# Substitution analysis of a nanobody designed against dihydroneopterin aldolase

The target is dihydroneopterin aldolase from Alteromonadaceae.

Target sequence: MDKIHIEGLQLFAVIGVYDWERLSPQKLIVDVVLHISLEQAAMTDSLEDTVDYAQVAGDLETLTNTCQPKLLEHLAGKMCQLILENYPVQTVEIKLSKPDILAKANNVAVQMVRSKLATEK

Starting nanobody, numbered sequentially along the chain: QVQLQESGGGLVQAGGSLRLSCAVSGIIFSKYHLYWYRQAPGKQRELVAIIFPTGSTLYADSAKGRFTISRDNTKNTVYLQMDNLKPEDTAVYYCNAKRYGDQYWGQGTQVTVSS

Predicted complex (target, then binder):
């Protein structure tokens, strides 16, 4: 399955469980992998045959600005759901990073993989 | 030719309600992300709400709990129901339709909330 990558998308969110985390936004880094065939777009050179990754990035920014989750897992789950519900991708991978949360670590991240359910009915 | 026409603006007292409509022609309406933006005098245009082709919605913090975006794909119209209006909501409200490189704006409708 072909893939579209959005790497290093910088977002800001109020996120976490501690009081100081609830007072102001923290930097998040999002890496997205969209699983979708690129065969048609490669043949047609048509925007109609691919996913608008700029729109995806904007949607993730809007989602992040409209909620104040406690957990990275919760926000990452909402990002996956938004993408699967609104875009014609079979599988989405989200790595959601809090690069500044641990002074002695370069990064803390969660990574999720979610797929559309097979046709049910 | 693509046309977006807002309506439903006007003068309302604080605590009141208004419903904005935006009639859209010249595109395959059901495939577009639809937005409401607003711009107060001397300020930058800001997002109010998005409704996706699927019907999913997202709201700016200033709108949550008070405003509701909806769409009717049979009438090619997007709506913004605005409840419990405050003077801070005074602005020109714009509808916007976006898909890939295509982006279209309406002319705007004035909403004025008196104290």
């Amino acid at each position: 399955m072909d893939k579209i990558h959005i790497e290093g998308l910088q977002l800001f969110a109020v996120i976490g469980v501690y009081d100081w985390e609830r007072l102001s936004p923290q930097k998040l880094i999002v890496d997205v992998v969209l699983h979708i065939s690129l065969e048609q777009a490669a043949m047609t050179d048509s925007l109609e045959d691919t996913v608008d990754y700029a729109q995806v990035a904007g949607d993730l920014e809007t989602l992040t600005n409209t909620c104040q989750p406690k957990l990275l897992e919760h926000l990452a789950g909402k990002m996956c759901q938004l993408i699967l519900e609104n875009y014609p991708v079979q599988t989405v991978e989200i790595k959601l990073s809090k690069p500044d949360i641990l002074a002695k670590a370069n990064n803390v991240a969660v990574q999720m993989v979610r797929s559309k359910l097979a046709t049910e009915k | 030719q693509v046309q977006l026409q807002e309506s439903g603006g006007g003068l309302v007292q604080a605590g009141g309600s208004l419903r904005l409509s935006c009639a859209v022609s010249g595109i395959i309406f059901s495939k577009y992300h639809l937005y409401w933006y607003r711009q107060a005098p001397g300020k930058q245009r800001e997002l109010v709400a998005i409704i996706f082709p699927t019907g999913s919605t997202l709201y700016a913090d200033s709108a949550k709990g008070r405003f509701t975006i909806s769409r009717d794909n049979t009438k090619n119209t997007v709506y913004l129901q605005m409840d419990n209006l405050k003077p801070e909501d005074t602005a020109v409200y714009y509808c916007n339709a976006k898909r890939y490189g295509d982006q279209y704006w309406g002319q705007g409708t004035q909403v004025t909330v008196s104290s």

No experimental measurements are involved, and all structures and binding effects are computational predictions.

## 1. p.Thr54Lys/p.Leu58Thr/p.Tyr59Trp

As a result of p.Thr54Lys/p.Leu58Thr/p.Tyr59Trp, much predicted affinity is lost relative to the starting design, which serves as the baseline. In the binder's CDR2 loop, Thr54 originally lies against target Asn86 and hydrogen-bonds to it, Leu58 rests on target Thr62 and Leu63, and Tyr59 grazes target Thr66. The mutant cannot be placed reliably on the target. Losing the leucine's nonpolar packing may contribute, but the three effects cannot be separated. None is carried forward.

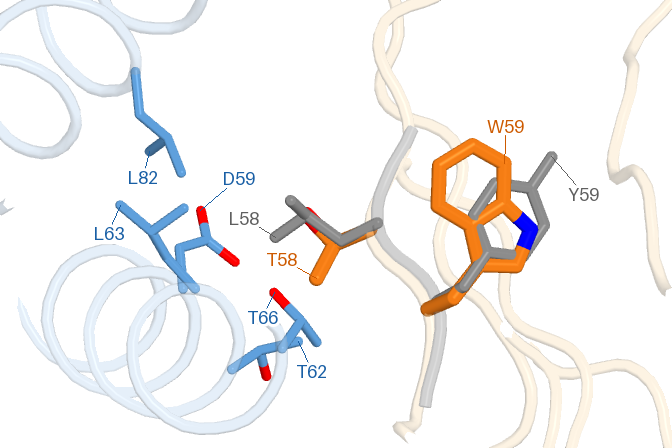
Binder p.Leu58Thr/p.Tyr59Trp laid onto the baseline pose near target Thr62, Leu63 and Thr66, with old side chains gray, new ones orange and target residues blue. The close-ups each come from a single predicted structure, whose polar contacts are dashed; the description keeps to bonds found in a majority of the models.

## 2. p.Thr54Ser/p.Tyr100His/p.Gly101Ser

Incorporating p.Thr54Ser/p.Tyr100His/p.Gly101Ser is predicted to boost affinity, and this mutant becomes the baseline. In CDR3, Tyr100 lies against target Leu47, Thr50, Val51 and Asp52 and hydrogen-bonds to their backbone. His100 retains the packing with Leu47 and Asp52, hydrogen-bonds to Asp52, and uses its own backbone to bond to target Gln55.

Binder Ser54 preserves the hydrogen bond to target Asn86, while Ser101 gives up the glycine's marginal contact with target Leu47. A compact polar ring plausibly suits this acidic target loop, although the gain belongs to the three substitutions together.

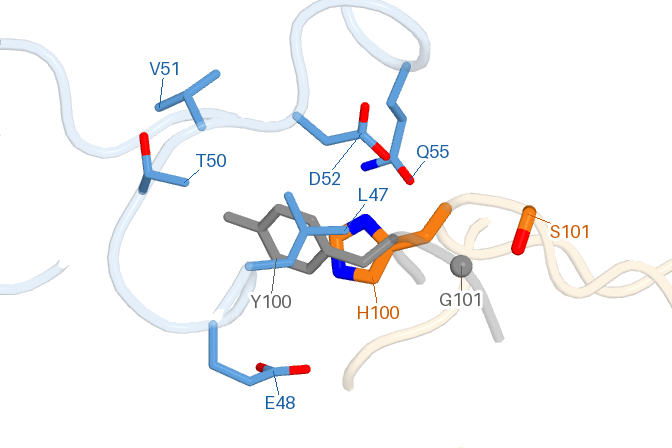
Binder p.Tyr100His/p.Gly101Ser with target Leu47, Thr50, Val51, Asp52 and Gln55.

## 3. p.Arg99Gln

In the p.Arg99Gln mutant, the binder's modelled hold on the target is far weaker. Arg99 in CDR3 forms a salt bridge with target Glu48, whereas the mutant has no dependable binding geometry. Glutamine is shorter and uncharged, and may fail to maintain a useful contact with that carboxylate. The baseline keeps Arg99.

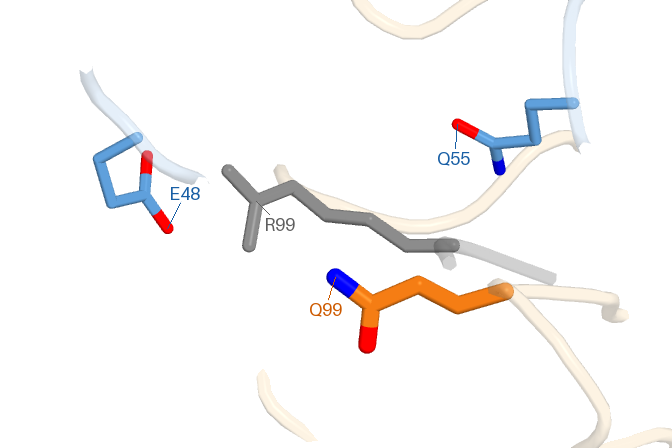
Binder p.Arg99Gln with target Glu48 and Gln55.

## 4. p.His100Pro

Here p.His100Pro is examined. Predicted binding is greatly diminished by it, and the baseline stands. Proline removes the ring that meets target Leu47 and Asp52, lacks a backbone amide hydrogen to donate, and restricts the shape of CDR3. Any of these could disrupt the loop's contacts, including its backbone bond to target Gln55, but the modelled complex is too uncertain to distinguish them.

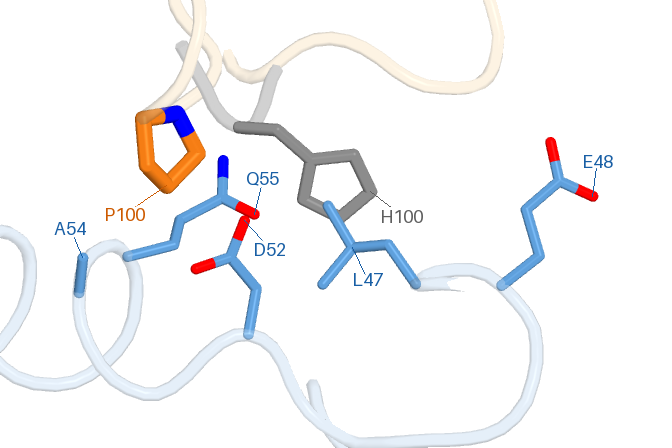
Binder p.His100Pro with target Leu47, Asp52 and Gln55.

## 5. p.Ser54Gly

As a result of p.Ser54Gly, computed affinity toward the target falls. Binder Ser54 hydrogen-bonds to target Asn86, which glycine only brushes. The missing hydroxyl is the likeliest cause, perhaps together with greater flexibility in CDR2. Ser54 is retained.

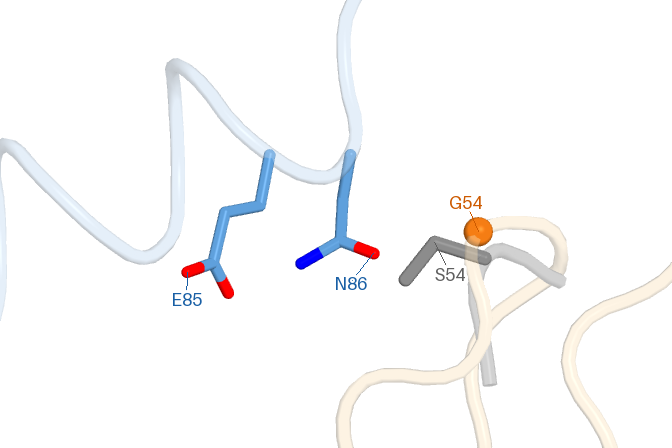
Binder p.Ser54Gly with target Glu85 and Asn86.

## 6. p.Phe52Thr/p.Ser56Arg/p.His100Trp

Incorporating p.Phe52Thr/p.Ser56Arg/p.His100Trp is expected to reduce affinity sharply. In the baseline, Phe52 sits against target Asp59, Leu82 and Asn86, Ser56 hydrogen-bonds to target Glu85, and His100 engages target Leu47, Asp52 and Gln55. No credible arrangement emerges for the mutant, even though arginine could in principle pair with the glutamate. Threonine may offer too little packing surface, or tryptophan may crowd the target loop. All three substitutions are discarded.

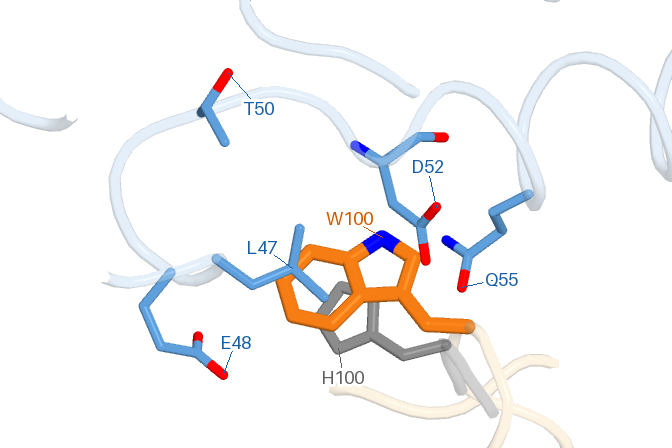
Binder p.His100Trp superimposed on the baseline pose, with target Leu47, Glu48, Asp52 and Gln55.

## 7. p.Phe52Met/p.Ser54Asp/p.Tyr59Trp

In the p.Phe52Met/p.Ser54Asp/p.Tyr59Trp mutant, the predicted hold on the target is much weaker, so the baseline is unchanged. The binder exchanges the flat Phe52 ring for a flexible chain, replaces the serine bonded to target Asn86 with an acid, and enlarges a residue that skims target Thr66. The new contacts cannot be assigned with confidence. Poorer packing and repulsion between binder Asp54 and target Glu85 are both possible, but neither is tested alone.

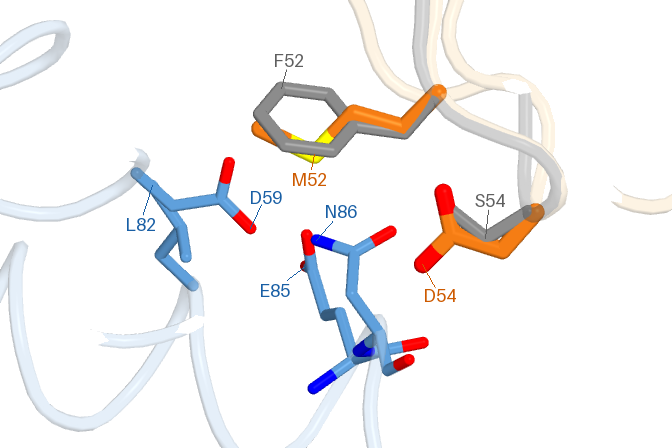
Binder p.Phe52Met/p.Ser54Asp superimposed on the baseline pose, with target Asp59, Leu82, Glu85 and Asn86.

## 8. p.His100Gly

Here p.His100Gly is examined. Modelled binding is severely diminished by it. Glycine has no side chain to replace the histidine's contacts with target Leu47 and Asp52, and the mutant finds no well-defined position. Since both flexible glycine and rigid proline fare badly, loss of the ring is the simplest shared explanation. His100 stays in the baseline.

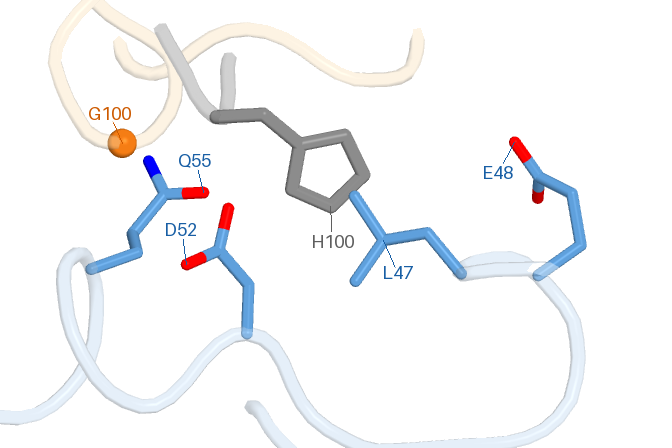
Binder p.His100Gly with target Leu47, Glu48, Asp52 and Gln55.

## 9. p.His33Tyr

As a result of p.His33Tyr, predicted affinity drops steeply. His33 in CDR1 leans on target Gln55 and hydrogen-bonds to target Asp59. The larger tyrosine may be unable to reproduce that geometry against the helix, although there is no trustworthy model of its contacts. The substitution is not kept.

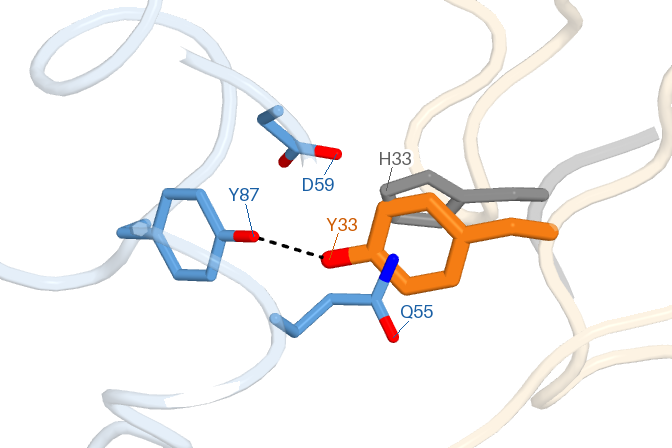
Binder p.His33Tyr with target Gln55, Asp59 and Tyr87.

## 10. p.Phe52Tyr

Incorporating p.Phe52Tyr is predicted to reduce affinity greatly, and the baseline keeps Phe52. The only addition is a hydroxyl at the tip of the ring that contacts target Asp59, Leu82 and Asn86, yet the binder's placement becomes uncertain. A hydroxyl in that direction may clash or be buried without a hydrogen-bonding partner.

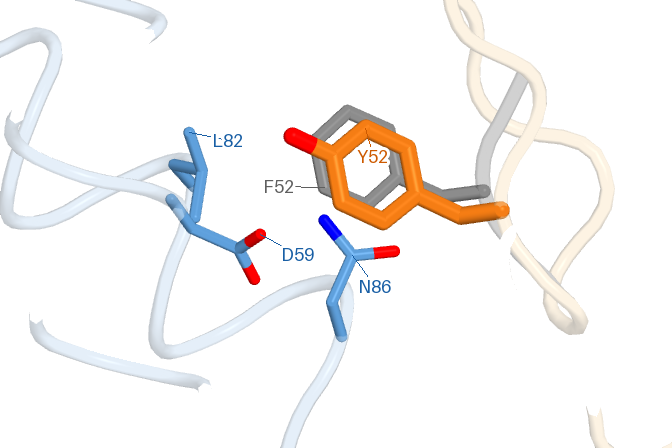
Binder p.Phe52Tyr with target Asp59, Leu82 and Asn86.

## 11. p.His33Lys

In the p.His33Lys mutant, the binder's computed hold on the target is stronger. A salt bridge to target Asp59 replaces the histidine's hydrogen bond to that residue and its packing against target Gln55. Elsewhere, binder His100 gains a hydrogen bond to Gln55, while binder Phe52 loses its packing with target Leu82. A flexible, positively charged side chain appears to suit the aspartate better than either histidine or tyrosine. Lys33 enters the baseline.

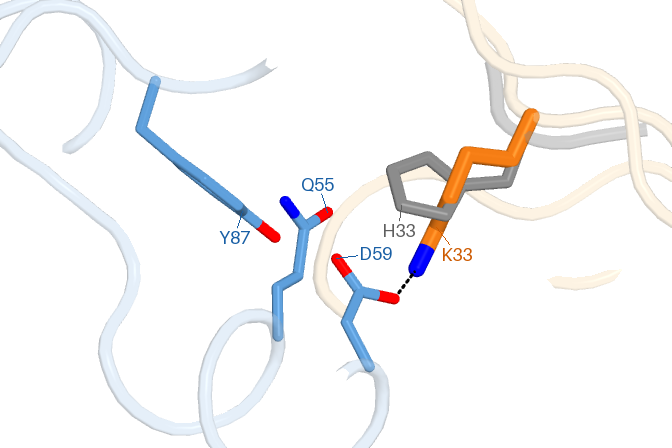
Binder p.His33Lys with target Gln55, Asp59 and Tyr87.

## 12. p.Ile50Arg/p.Phe52Trp/p.Tyr59Leu

Here p.Ile50Arg/p.Phe52Trp/p.Tyr59Leu is examined. Predicted binding is greatly diminished, and the combination is dropped. In the baseline, Ile50 and Tyr59 make only glancing contact with target Thr62 and Thr66, respectively, while Phe52 rests on target Asp59 and Asn86. The mutant yields no reliable complex. A long, charged arginine could be hard to accommodate beside an enlarged ring, but no single substitution can be blamed.

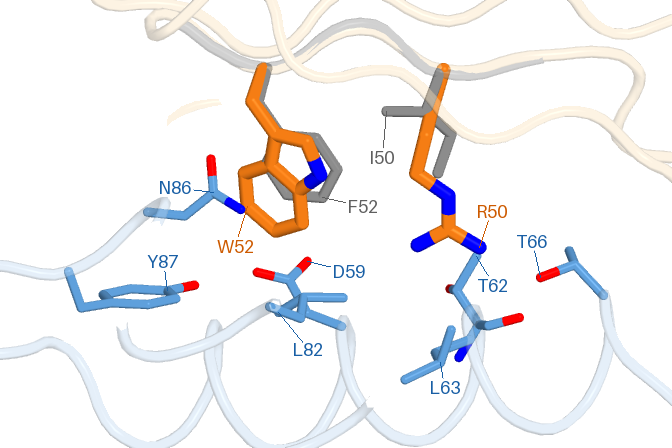
Binder p.Ile50Arg/p.Phe52Trp superimposed on the baseline pose, with target Asp59, Thr62, Leu63, Leu82 and Asn86.

## 13. p.Ile50Leu/p.Ser54Leu/p.Ser56Asn

As a result of p.Ile50Leu/p.Ser54Leu/p.Ser56Asn, modelled affinity declines, and the baseline stands. Binder Leu50 grazes target Thr62 as isoleucine does. Asn56 keeps the hydrogen bond to target Glu85 and adds packing there, and binder Phe52 regains target Leu82. Leu54, however, loses the hydrogen bond to target Asn86 and only skims it and Glu85. That loss may outweigh the added packing, in agreement with p.Ser54Gly.

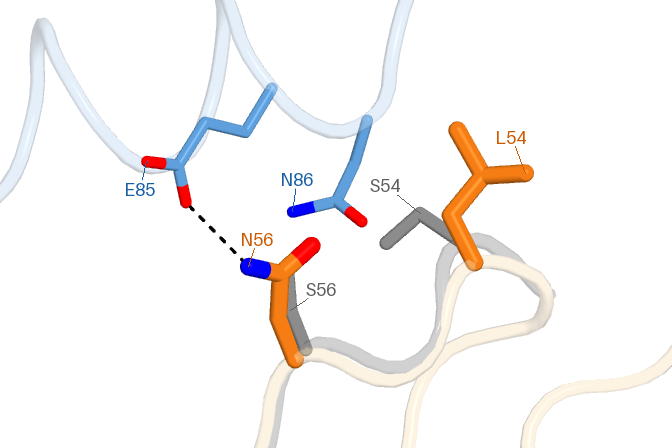
Binder p.Ser54Leu/p.Ser56Asn with target Glu85 and Asn86.

## 14. p.Phe52His/p.Ser54Asn/p.Arg99Lys

Incorporating p.Phe52His/p.Ser54Asn/p.Arg99Lys is expected to reduce affinity severely. The substitutions affect the packing against target Asp59 and Asn86, the hydrogen bond to Asn86 and the salt bridge to target Glu48. Each preserves a broad property (aromaticity, polarity or positive charge), yet no convincing placement results. Exact reach and shape may therefore matter at one or more of these positions. None is carried forward.

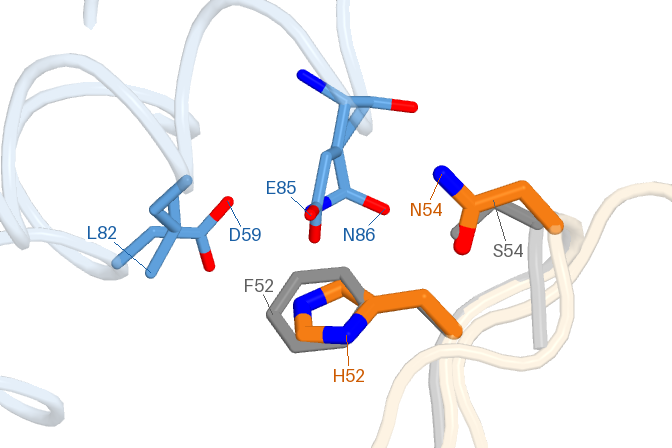
Binder p.Phe52His/p.Ser54Asn superimposed on the baseline pose, with target Asp59, Leu82, Glu85 and Asn86.

## 15. p.Ile50Val/p.Phe52Trp/p.Arg99His

In the p.Ile50Val/p.Phe52Trp/p.Arg99His mutant, the predicted hold on the target is stronger, and all three substitutions join the baseline. Trp52 maintains the packing against target Asp59 and Asn86, reaches target Leu82 and adds a hydrogen bond to Asp59, which its indole NH makes possible. Val50, like isoleucine, hardly meets target Thr62. His99 replaces the salt bridge to target Glu48 with a hydrogen bond. In addition, binder Leu58 settles against target Thr62, and binder His100 gains a hydrogen bond to target Glu48 and packing with target Gln55.

Tryptophan's contacts look favorable, but its contribution is not isolated, and its presence in mutant 12 suggests that the accompanying residues matter. The salt bridge at binder position 99 appears dispensable in this setting. The contacts do not explain why glutamine, also capable of hydrogen bonding, fares so poorly there.

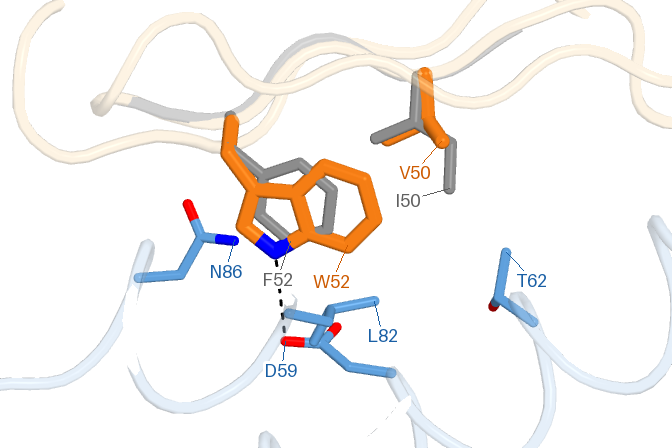
Binder p.Ile50Val/p.Phe52Trp with target Asp59, Thr62, Leu82 and Asn86.

## 16. p.Ile28Thr

Here p.Ile28Thr is examined. Predicted binding is essentially unaffected by it. Neither side chain at this CDR1 position makes a persistent contact with the target, which probably explains the indifference. The baseline retains Ile28.

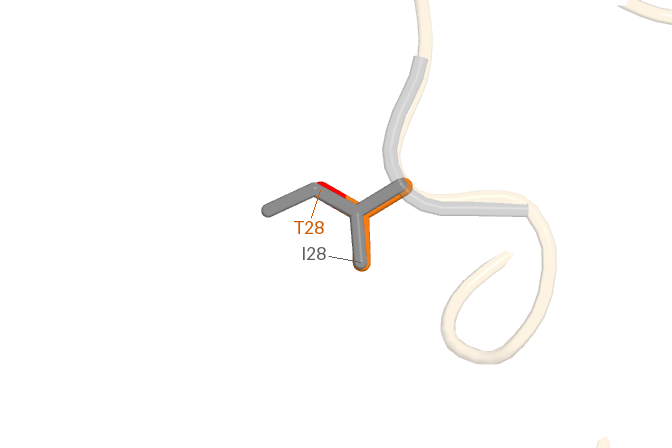
Binder p.Ile28Thr, with no target residue near enough to be drawn.

## The resulting design and the target's preferences

The best design is mutant 15, which carries p.His33Lys/p.Ile50Val/p.Phe52Trp/p.Thr54Ser/p.Arg99His/p.Tyr100His/p.Gly101Ser relative to the starting nanobody. Its predicted binding is far better than at the start, and its interface is modelled with moderate confidence.

Final sequence: QVQLQESGGGLVQAGGSLRLSCAVSGIIFSKYKLYWYRQAPGKQRELVAVIWPSGSTLYADSAKGRFTISRDNTKNTVYLQMDNLKPEDTAVYYCNAKHHSDQYWGQGTQVTVSS

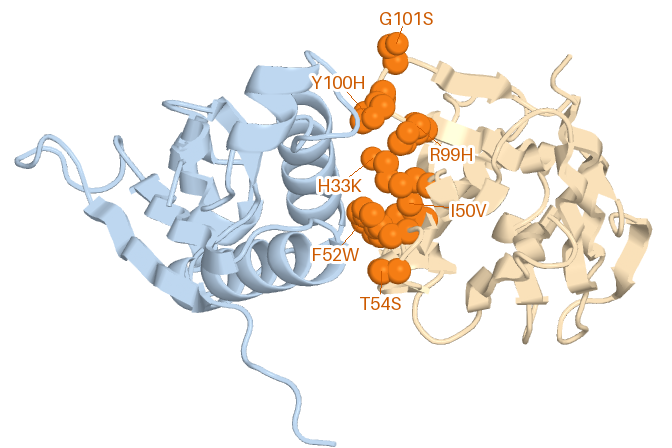
The whole final complex, with the target pale blue, the binder pale orange and side chains that differ from the start as orange spheres.

Along the target's helices, the predictions favor binder Lys33 paired with target Asp59, and a largely nonpolar aromatic ring at binder position 52 covering target Asp59, Leu82 and Asn86. In the best combination this ring is tryptophan, accompanied by Val50 and His99. A small hydroxyl-bearing residue is favored at position 54, where it bonds to target Asn86. Other binder contacts are present but not tested individually: Leu58 lies against target Thr62 and Leu63, while Ser56, Asp61 and Lys64 hydrogen-bond to target Glu85, Gln68 and the Thr66 backbone, respectively.

At the target's acidic loop, the predictions favor a residue at binder position 99 that stays engaged with target Glu48, as arginine and histidine do. They also favor histidine at position 100, which combines packing and hydrogen bonds across target Leu47, Glu48, Asp52 and Gln55.

Single substitutions argue against tyrosine at binder positions 33 and 52, glycine at 54, glutamine at 99, and proline or glycine at 100. Arginine at 50, non-aromatic residues at 52 and larger or charged residues at 54 are disfavored only within combinations, so the predicted case for avoiding them is less certain.